The target is the archaeal 30S ribosomal protein S17e: MGKAVPKNVKTRAGILLQVKPELFGAEFEKNKQALGTLGIPFSKTVRNLVTGYITREVKKKANKEKRQQAAKKPVVA

The starting binder is a nanobody, numbered sequentially along its chain: QVQLVESGGGLVQAGGSLRLSCAASGSTAGLLSMGWYRQAPGKERELVAAINRGGITLYADSVKGRFTISRDNAKNTVYLQMNSLKPEDTAVYYCNFLFLDLDSPEFRLTEYWGKGTPVTVSS

A model of the two together, with the target as the first chain:
Amino acid sequence: MGKAVPKNVKTRAGILLQVKPELFGAEFEKNKQALGTLGIPFSKTVRNLVTGYITREVKKKANKEKRQQAAKKPVVA
Amino acid sequence: QVQLVESGGGLVQAGGSLRLSCAASGSTAGLLSMGWYRQAPGKERELVAAINRGGITLYADSVKGRFTISRDNAKNTVYLQMNSLKPEDTAVYYCNFLFLDLDSPEFRLTEYWGKGTPVTVSS
Repeated sequence: MGKAVPKNVKTRAGILLQVKPELFGAEFEKNKQALGTLGIPFSKTVRNLVTGYITREVKKKANKEKRQQAAKKPVVA
Repeated sequence: QVQLVESGGGLVQAGGSLRLSCAASGSTAGLLSMGWYRQAPGKERELVAAINRGGITLYADSVKGRFTISRDNAKNTVYLQMNSLKPEDTAVYYCNFLFLDLDSPEFRLTEYWGKGTPVTVSS
């Protein structure tokens, strides 16, 4: 997927996804904006790294859910 | 610690308006953002609007142009002006304050929630 992500970036992104999962989606620029509305005093570099990791994790979860949903056959009533 | 008290909910006809208020008591050291969520029967709680200490806002797409979030820093109070209300806006509305733990060497966030204020929009 790309270069290794620092542990503190992974930890911070994970906490944000746990506490505010509703703020983040699959688009980097929207996630960067949403993270900015929280007002956390991240440096620009850390903010961008956290945003990128959040975006990647949301895409990964969404793709897994799509495959699980597509594998199910609806029961016709 | 921090206690949140909502007010302003009620019953209103479609097209009408309501203004919600949420006041915090206790220390606001570390306060990052304030916001409003809502939960309709049988649905998950969803973000409606949020505002940070610097006044930067975020709105759910479903309420943009109709709802306005604002704050009074001196009173530690957040407001939600809800205009052009629709039956789909019927829900319990919760205020939410997000804090950064300033005393921890680790990155820690704490949320506080209000008890909820019901809003019913009749057609």

All structures and binding outcomes here are predictions from modelling, not measurements.

The nanobody lies across two target helices and a loop. Its CDR3 residues Phe107 and Leu109 cover the target's Ile15 and Leu16, while its Tyr37, Asn96 and Glu111 surround the target's Lys20. CDR2 rests against target Thr37, and the binder's Leu32 and Leu100 touch the loop at Ile40 and Pro41. Each design below modifies the incumbent, the best so far, and is compared with it. Replacements always refer to the binder.

Would N96D be worth keeping? No, predicted binding declines. The binder's Asn96 hydrogen-bonds to target Lys20, and aspartate turns that into a salt bridge. However, binder Tyr37 loses its hydrogen bond to target Glu22, and binder Leu98 leaves Lys20. With Glu111 already paired to this lysine, a second acid may disturb more than it adds.

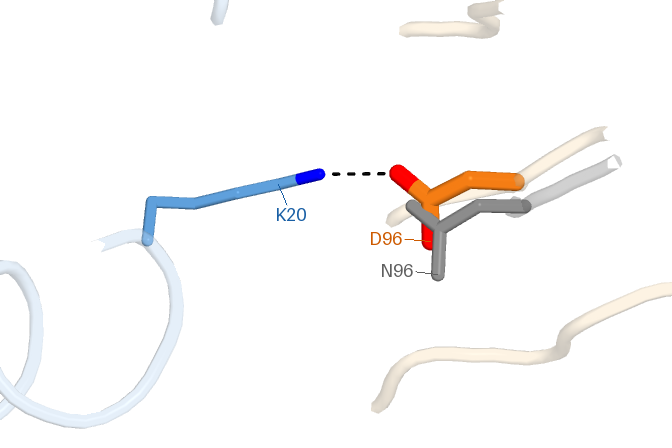
N96D beside target Lys20, with the old side chain gray, the new one orange and target residues blue. Each close-up shows one of several predicted models, with close polar atoms joined by dashes; the text follows the consensus of the predictions, so the two can differ.

Should I56D be considered a downgrade from the incumbent? No, it is a predicted upgrade and is carried forward. Isoleucine and aspartate at this CDR2 position both merely graze target Thr37, so the contacts do not explain the gain.

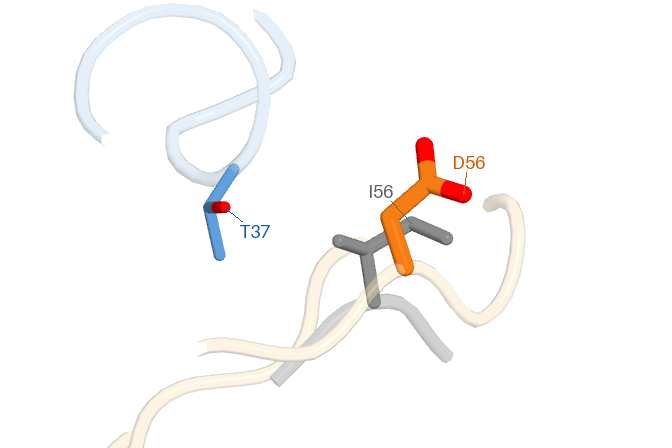
I56D near target Thr37.

Is A50L+F107L a stronger binder? Yes, it is modelled as stronger and becomes the incumbent. In CDR2, Ala50 hardly reaches target Thr37, whereas leucine packs against both Thr37 and Leu23. In CDR3, Leu107 keeps target Arg12, Ile15 and Ile40 but gives up Phe42, and binder Leu109 loses Ile15 and Leu16. Filling space at position 50 could account for the gain, though neither replacement is tested alone.

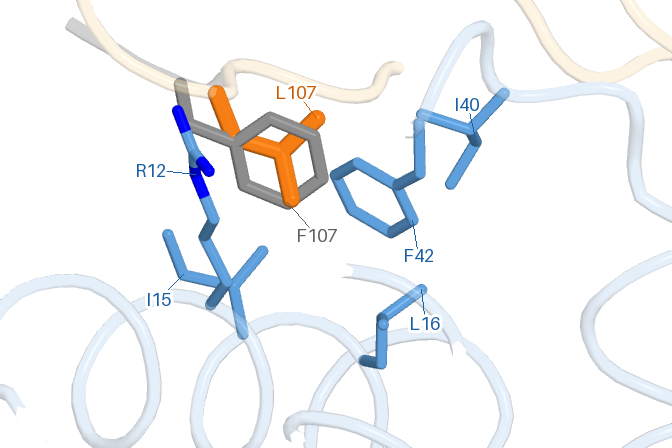
F107L among target Arg12, Ile15, Leu16, Ile40 and Phe42.

How does binding shift, if at all, with L32S? It is predicted to stay about level, so the incumbent remains. This CDR1 position trades packing on target Ile40 for hydrogen bonds to the backbone of Leu38 and Gly39, while binder Leu107 picks up target Leu16. The exchange appears roughly even.

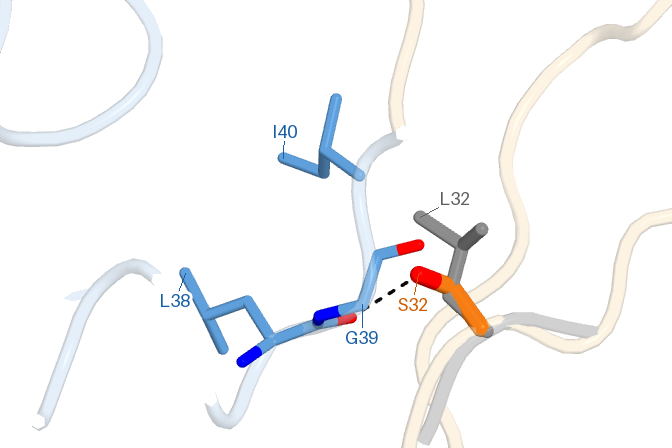
L32S beside target Leu38, Gly39 and Ile40.

If we swap in L32D+L58T+L98M, does the binder hold on any differently? Yes, its modelled hold is far weaker. Asp32 touches target Gly39 instead of Ile40. In CDR2, Thr58 gains a hydrogen bond to target Thr37 but loses Gln33 and Ala34, and in CDR3, Met98 adds target Lys20 to its Leu38 contact. Lost nonpolar packing may outweigh the additions, but no single replacement can be blamed.

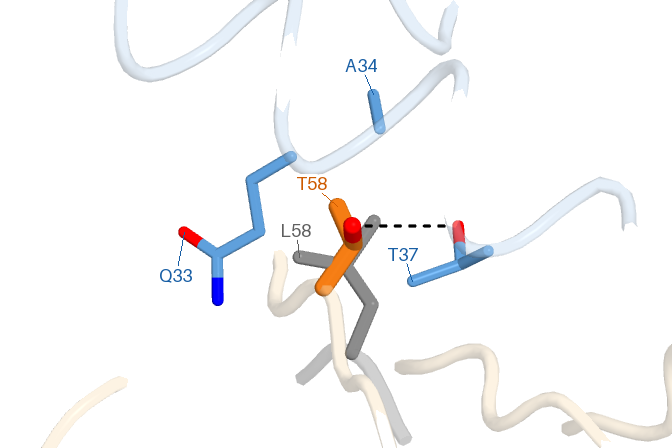
L58T beside target Gln33, Ala34 and Thr37.

Would N52E+T57A+L100E be worth adopting? No, computed binding falls sharply. In CDR2, Glu52 touches target Thr37 and Gly39 but lacks asparagine's hydrogen bond to the Gly36 backbone, plausibly because a carboxylate has no hydrogen to donate. Position 57 is marginal before and after. Glu100 slips away from target Pro41, and binder Leu107 loses Ile15 and Ile40, so the possible causes are spread across two loops.

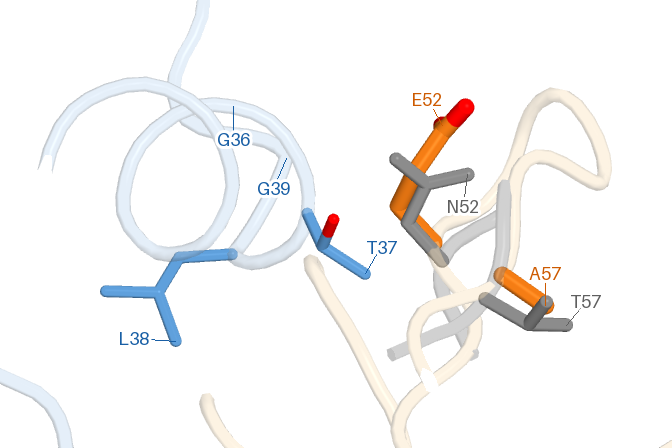
N52E+T57A near target Gly36, Thr37, Leu38 and Gly39.

Does L100R count as a downgrade? No, it is predicted to be a lateral move, and the incumbent stays. Leucine packs on target Pro41 while arginine only brushes it, and binder Leu109 regains target Ile15. Close packing on this proline seems dispensable.

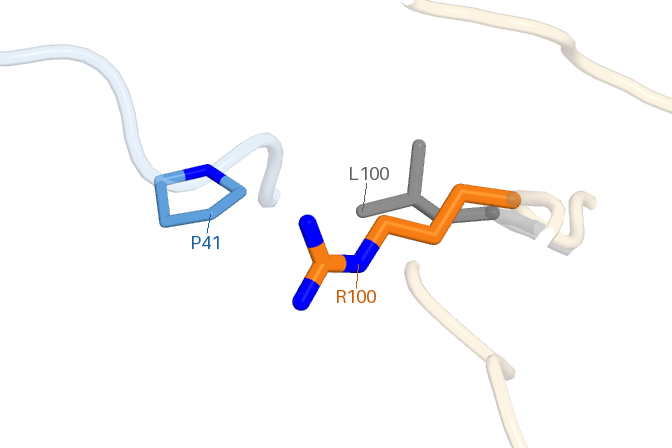
L100R near target Pro41.

Does L58Q make a stronger binder? No, the prediction is weaker. The binder's Leu58 spans Gln33, Ala34 and Thr37 on a target helix, and glutamine keeps only Thr37. Threonine lost the same two neighbours, which suggests that this surface suits a branched, nonpolar side chain of leucine's reach.

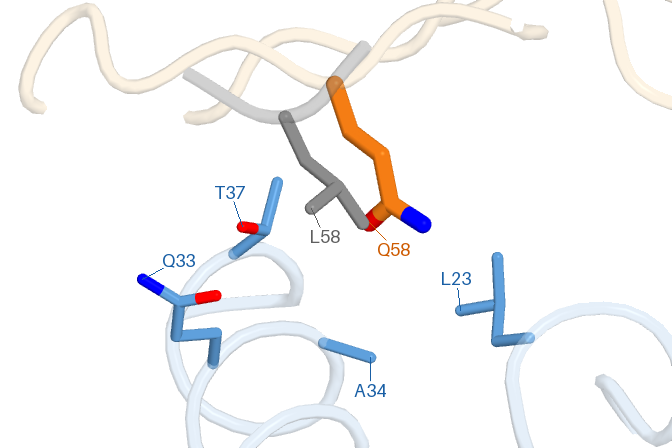
L58Q near target Leu23, Gln33, Ala34 and Thr37.

How does binding shift with I51R+L98R+L107H? It shifts far downward in the prediction, and no reliable bound arrangement emerges. In the incumbent, Ile51 in CDR2 scarcely meets target Thr37, Leu98 rests on Leu38, and Leu107 covers Arg12, Ile15 and Ile40. Charged or polar groups probably suit these largely greasy spots poorly, but their separate effects are unknown.

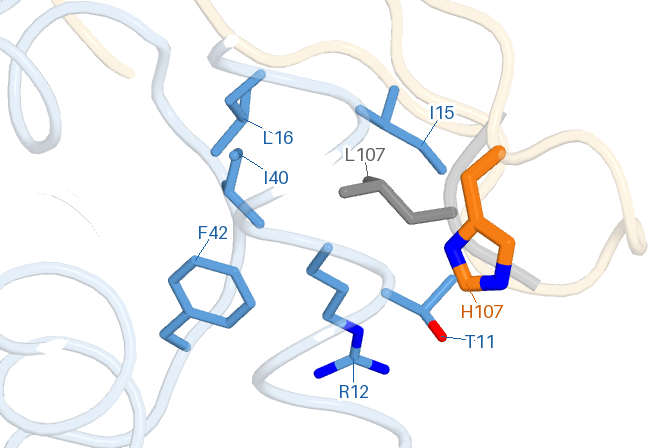
L107H near target Thr11, Arg12, Ile15, Leu16, Ile40 and Phe42.

With L98Y swapped in, does the binder's grip change? Yes, it is expected to loosen greatly. Tyrosine keeps target Leu38 and adds Lys20, and binder Asp61 gains a salt bridge to target Lys30. Yet the binder's Leu32 and Leu107 both lose target Ile40, and its Leu100 loses Pro41. The ring may fit badly enough to push the binder off the target's loop.

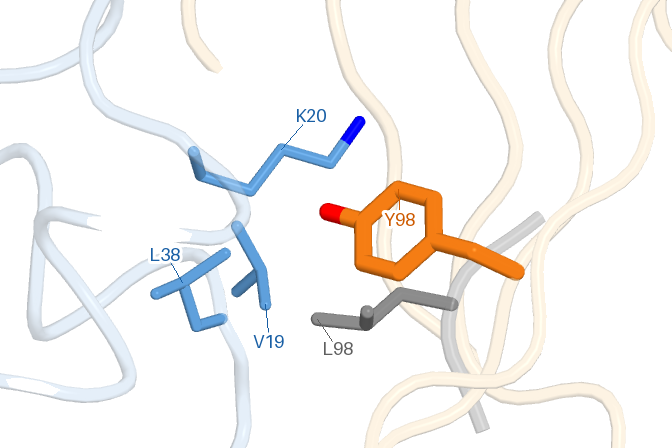
L98Y beside target Val19, Lys20 and Leu38.

Would L98P be worth keeping? No, predicted binding declines steeply. Proline touches target Lys20 instead of Leu38. The binder's Ser33 and Leu50 make new contacts with Leu38, and its Leu32 with Gly39, but Leu100 loses target Pro41 and Leu107 loses Arg12 and Ile40. Since both proline and tyrosine disrupt these outer contacts, leucine's shape at position 98 probably helps seat CDR3.

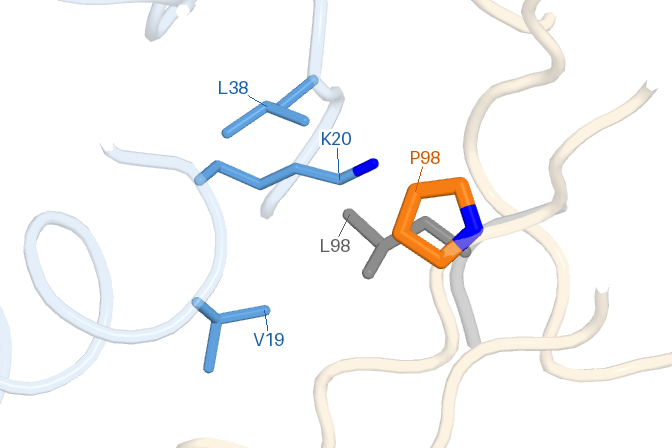
L98P beside target Val19, Lys20 and Leu38.

Should L50A+E111L be considered a downgrade? Yes, a large predicted one, with no dependable model of the complex. It removes the leucine that covers target Leu23 and Thr37, along with the glutamate that packs on Val19 and forms a salt bridge with Lys20. The starting design forms an interface with Ala50, which casts suspicion on E111L without isolating it.

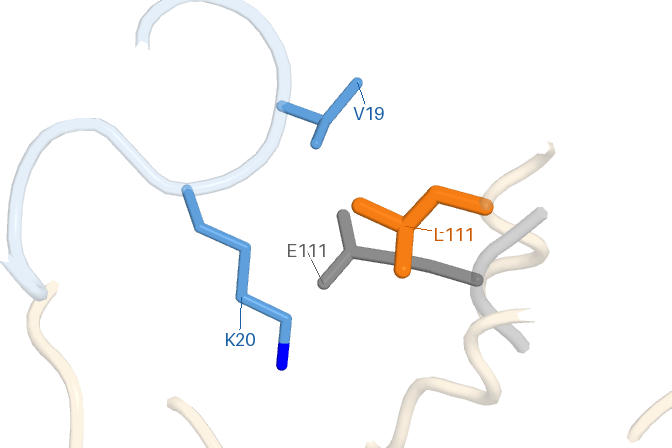
E111L near target Val19 and Lys20.

Is D56E+N96D a stronger binder? No, it is computed to be weaker. Glu56 remains peripheral, skimming target Gly36 and Thr37, while Asp96 again replaces the hydrogen bond to Lys20 with a salt bridge. Binder Leu50 gains target Leu38 and binder Asn52 bonds to the Thr37 backbone, without rescuing the design. The result agrees with N96D alone.

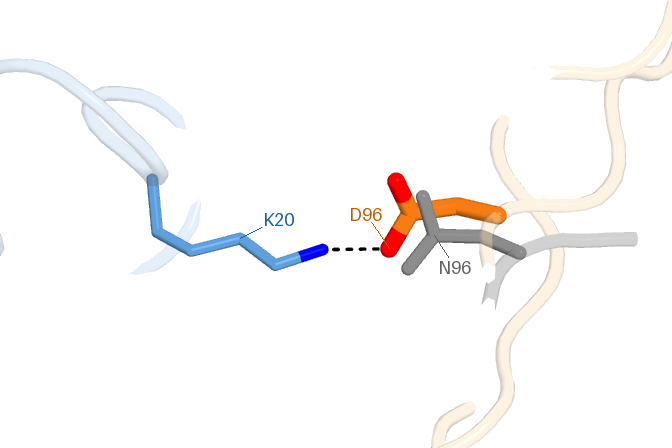
N96D beside target Lys20.

Which way, if any, does N52H move binding? Downward, in the prediction. Histidine still packs on target Thr37 but loses the hydrogen bond to the Gly36 backbone. The binder's Ser33 and Leu98 also lose target Leu38, and its Leu58 loses Gln33. Neither histidine nor glutamate reproduces that bond, so asparagine's compact amide appears to supply the geometry it needs.

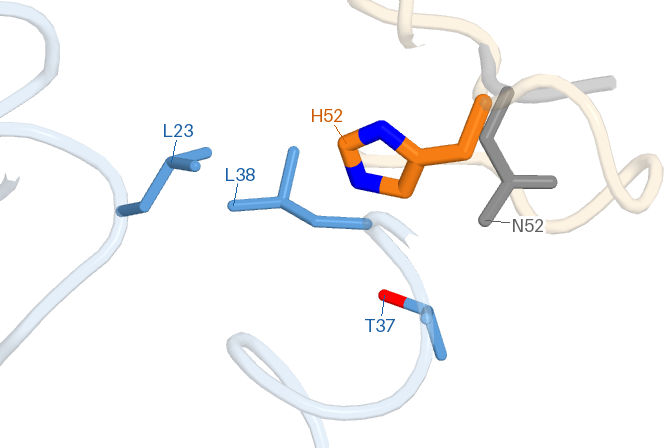
N52H near target Leu23, Thr37 and Leu38, with the old binder laid onto the new pose.

If we swap in L32Y, does the binder hold on differently? Yes, its modelled hold drops a long way. Tyrosine sits on target Gly39 instead of Ile40, and binder Tyr37 loses its hydrogen bond to target Glu22. New contacts from binder Asn52, Leu100 and Leu109 do not compensate. Serine also leaves Ile40, at no apparent cost, so the trouble may be the ring's bulk and the absence of serine's backbone bonds.

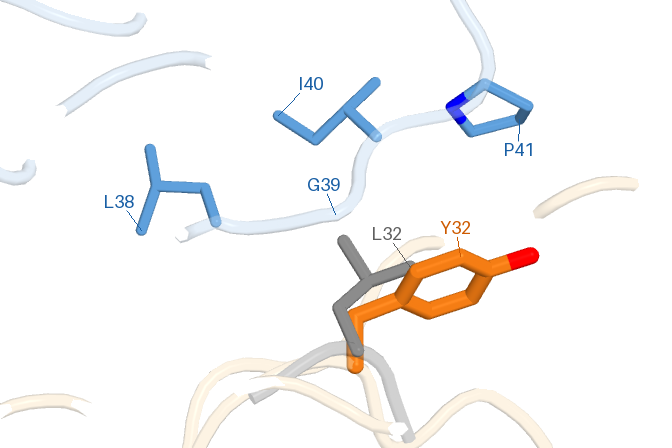
L32Y beside target Leu38, Gly39, Ile40 and Pro41.

Would L109R+E111L be worth adopting? No, predicted binding falls heavily, and no convincing complex is found. The incumbent's Leu109 packs on target Val19 and Ile40, and its Glu111 pairs with Lys20. This design puts a charge on the nonpolar patch and removes the lysine's charged partner, and either could be harmful.

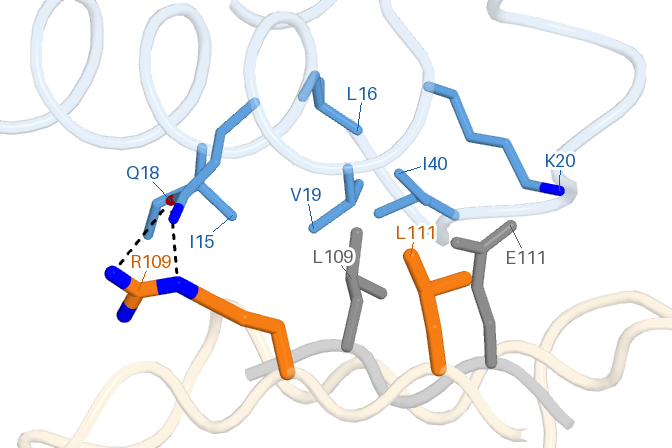
L109R+E111L near target Ile15, Leu16, Gln18, Val19, Lys20 and Ile40.

Does L32S+I51M+L100R count as a downgrade? No, it is a predicted upgrade and becomes the incumbent. Ser32 again trades target Ile40 for the backbone of Leu38 and Gly39. Arg100 now packs on Pro41, as leucine did, and Met51, like isoleucine, only grazes Thr37. L32S and L100R each change little alone, and I51M is never isolated, so the gain could come from methionine or from the combination.

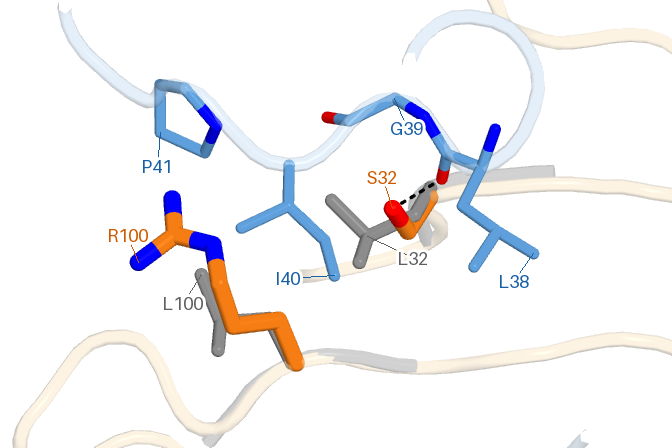
L32S+L100R beside target Leu38, Gly39, Ile40 and Pro41.

The best design overall carries L32S+A50L+I51M+I56D+L100R+F107L, and it is predicted to bind far better than the start, with a confidently modelled interface: QVQLVESGGGLVQAGGSLRLSCAASGSTAGLSSMGWYRQAPGKERELVALMNRGGDTLYADSVKGRFTISRDNAKNTVYLQMNSLKPEDTAVYYCNFLFRDLDSPELRLTEYWGKGTPVTVSS

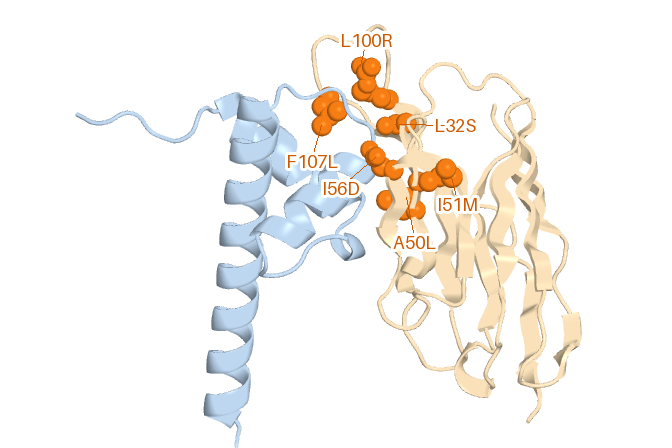
The final complex, with the target pale blue, the binder pale orange and side chains that differ from the start as orange spheres.

For this target, the predictions favor nonpolar packing held in place by a few precise polar contacts. The binder's Leu107 and Leu109 cover target Ile15 and Ile40, while its Leu47, Leu50 and Leu58 cover Leu23, Ala34 and Thr37. Target Lys20 appears best served by one acid, binder Glu111, with neutral hydrogen bonds from Asn96 and Tyr37. The target backbone at Gly36, Leu38 and Gly39 suits small polar side chains, the binder's Asn52 and Ser32. At the binder's rim, aspartate is favored over isoleucine at 56, and arginine is tolerated at 100.

The predictions argue against a second acid at binder position 96, glutamine at 58, histidine at 52 and tyrosine at 32. They also favor keeping Leu98, although it makes no close contact in the final model. Less certainly, because those replacements come only in combinations, they discourage removing Glu111 or putting polar or charged residues at 107 and 109.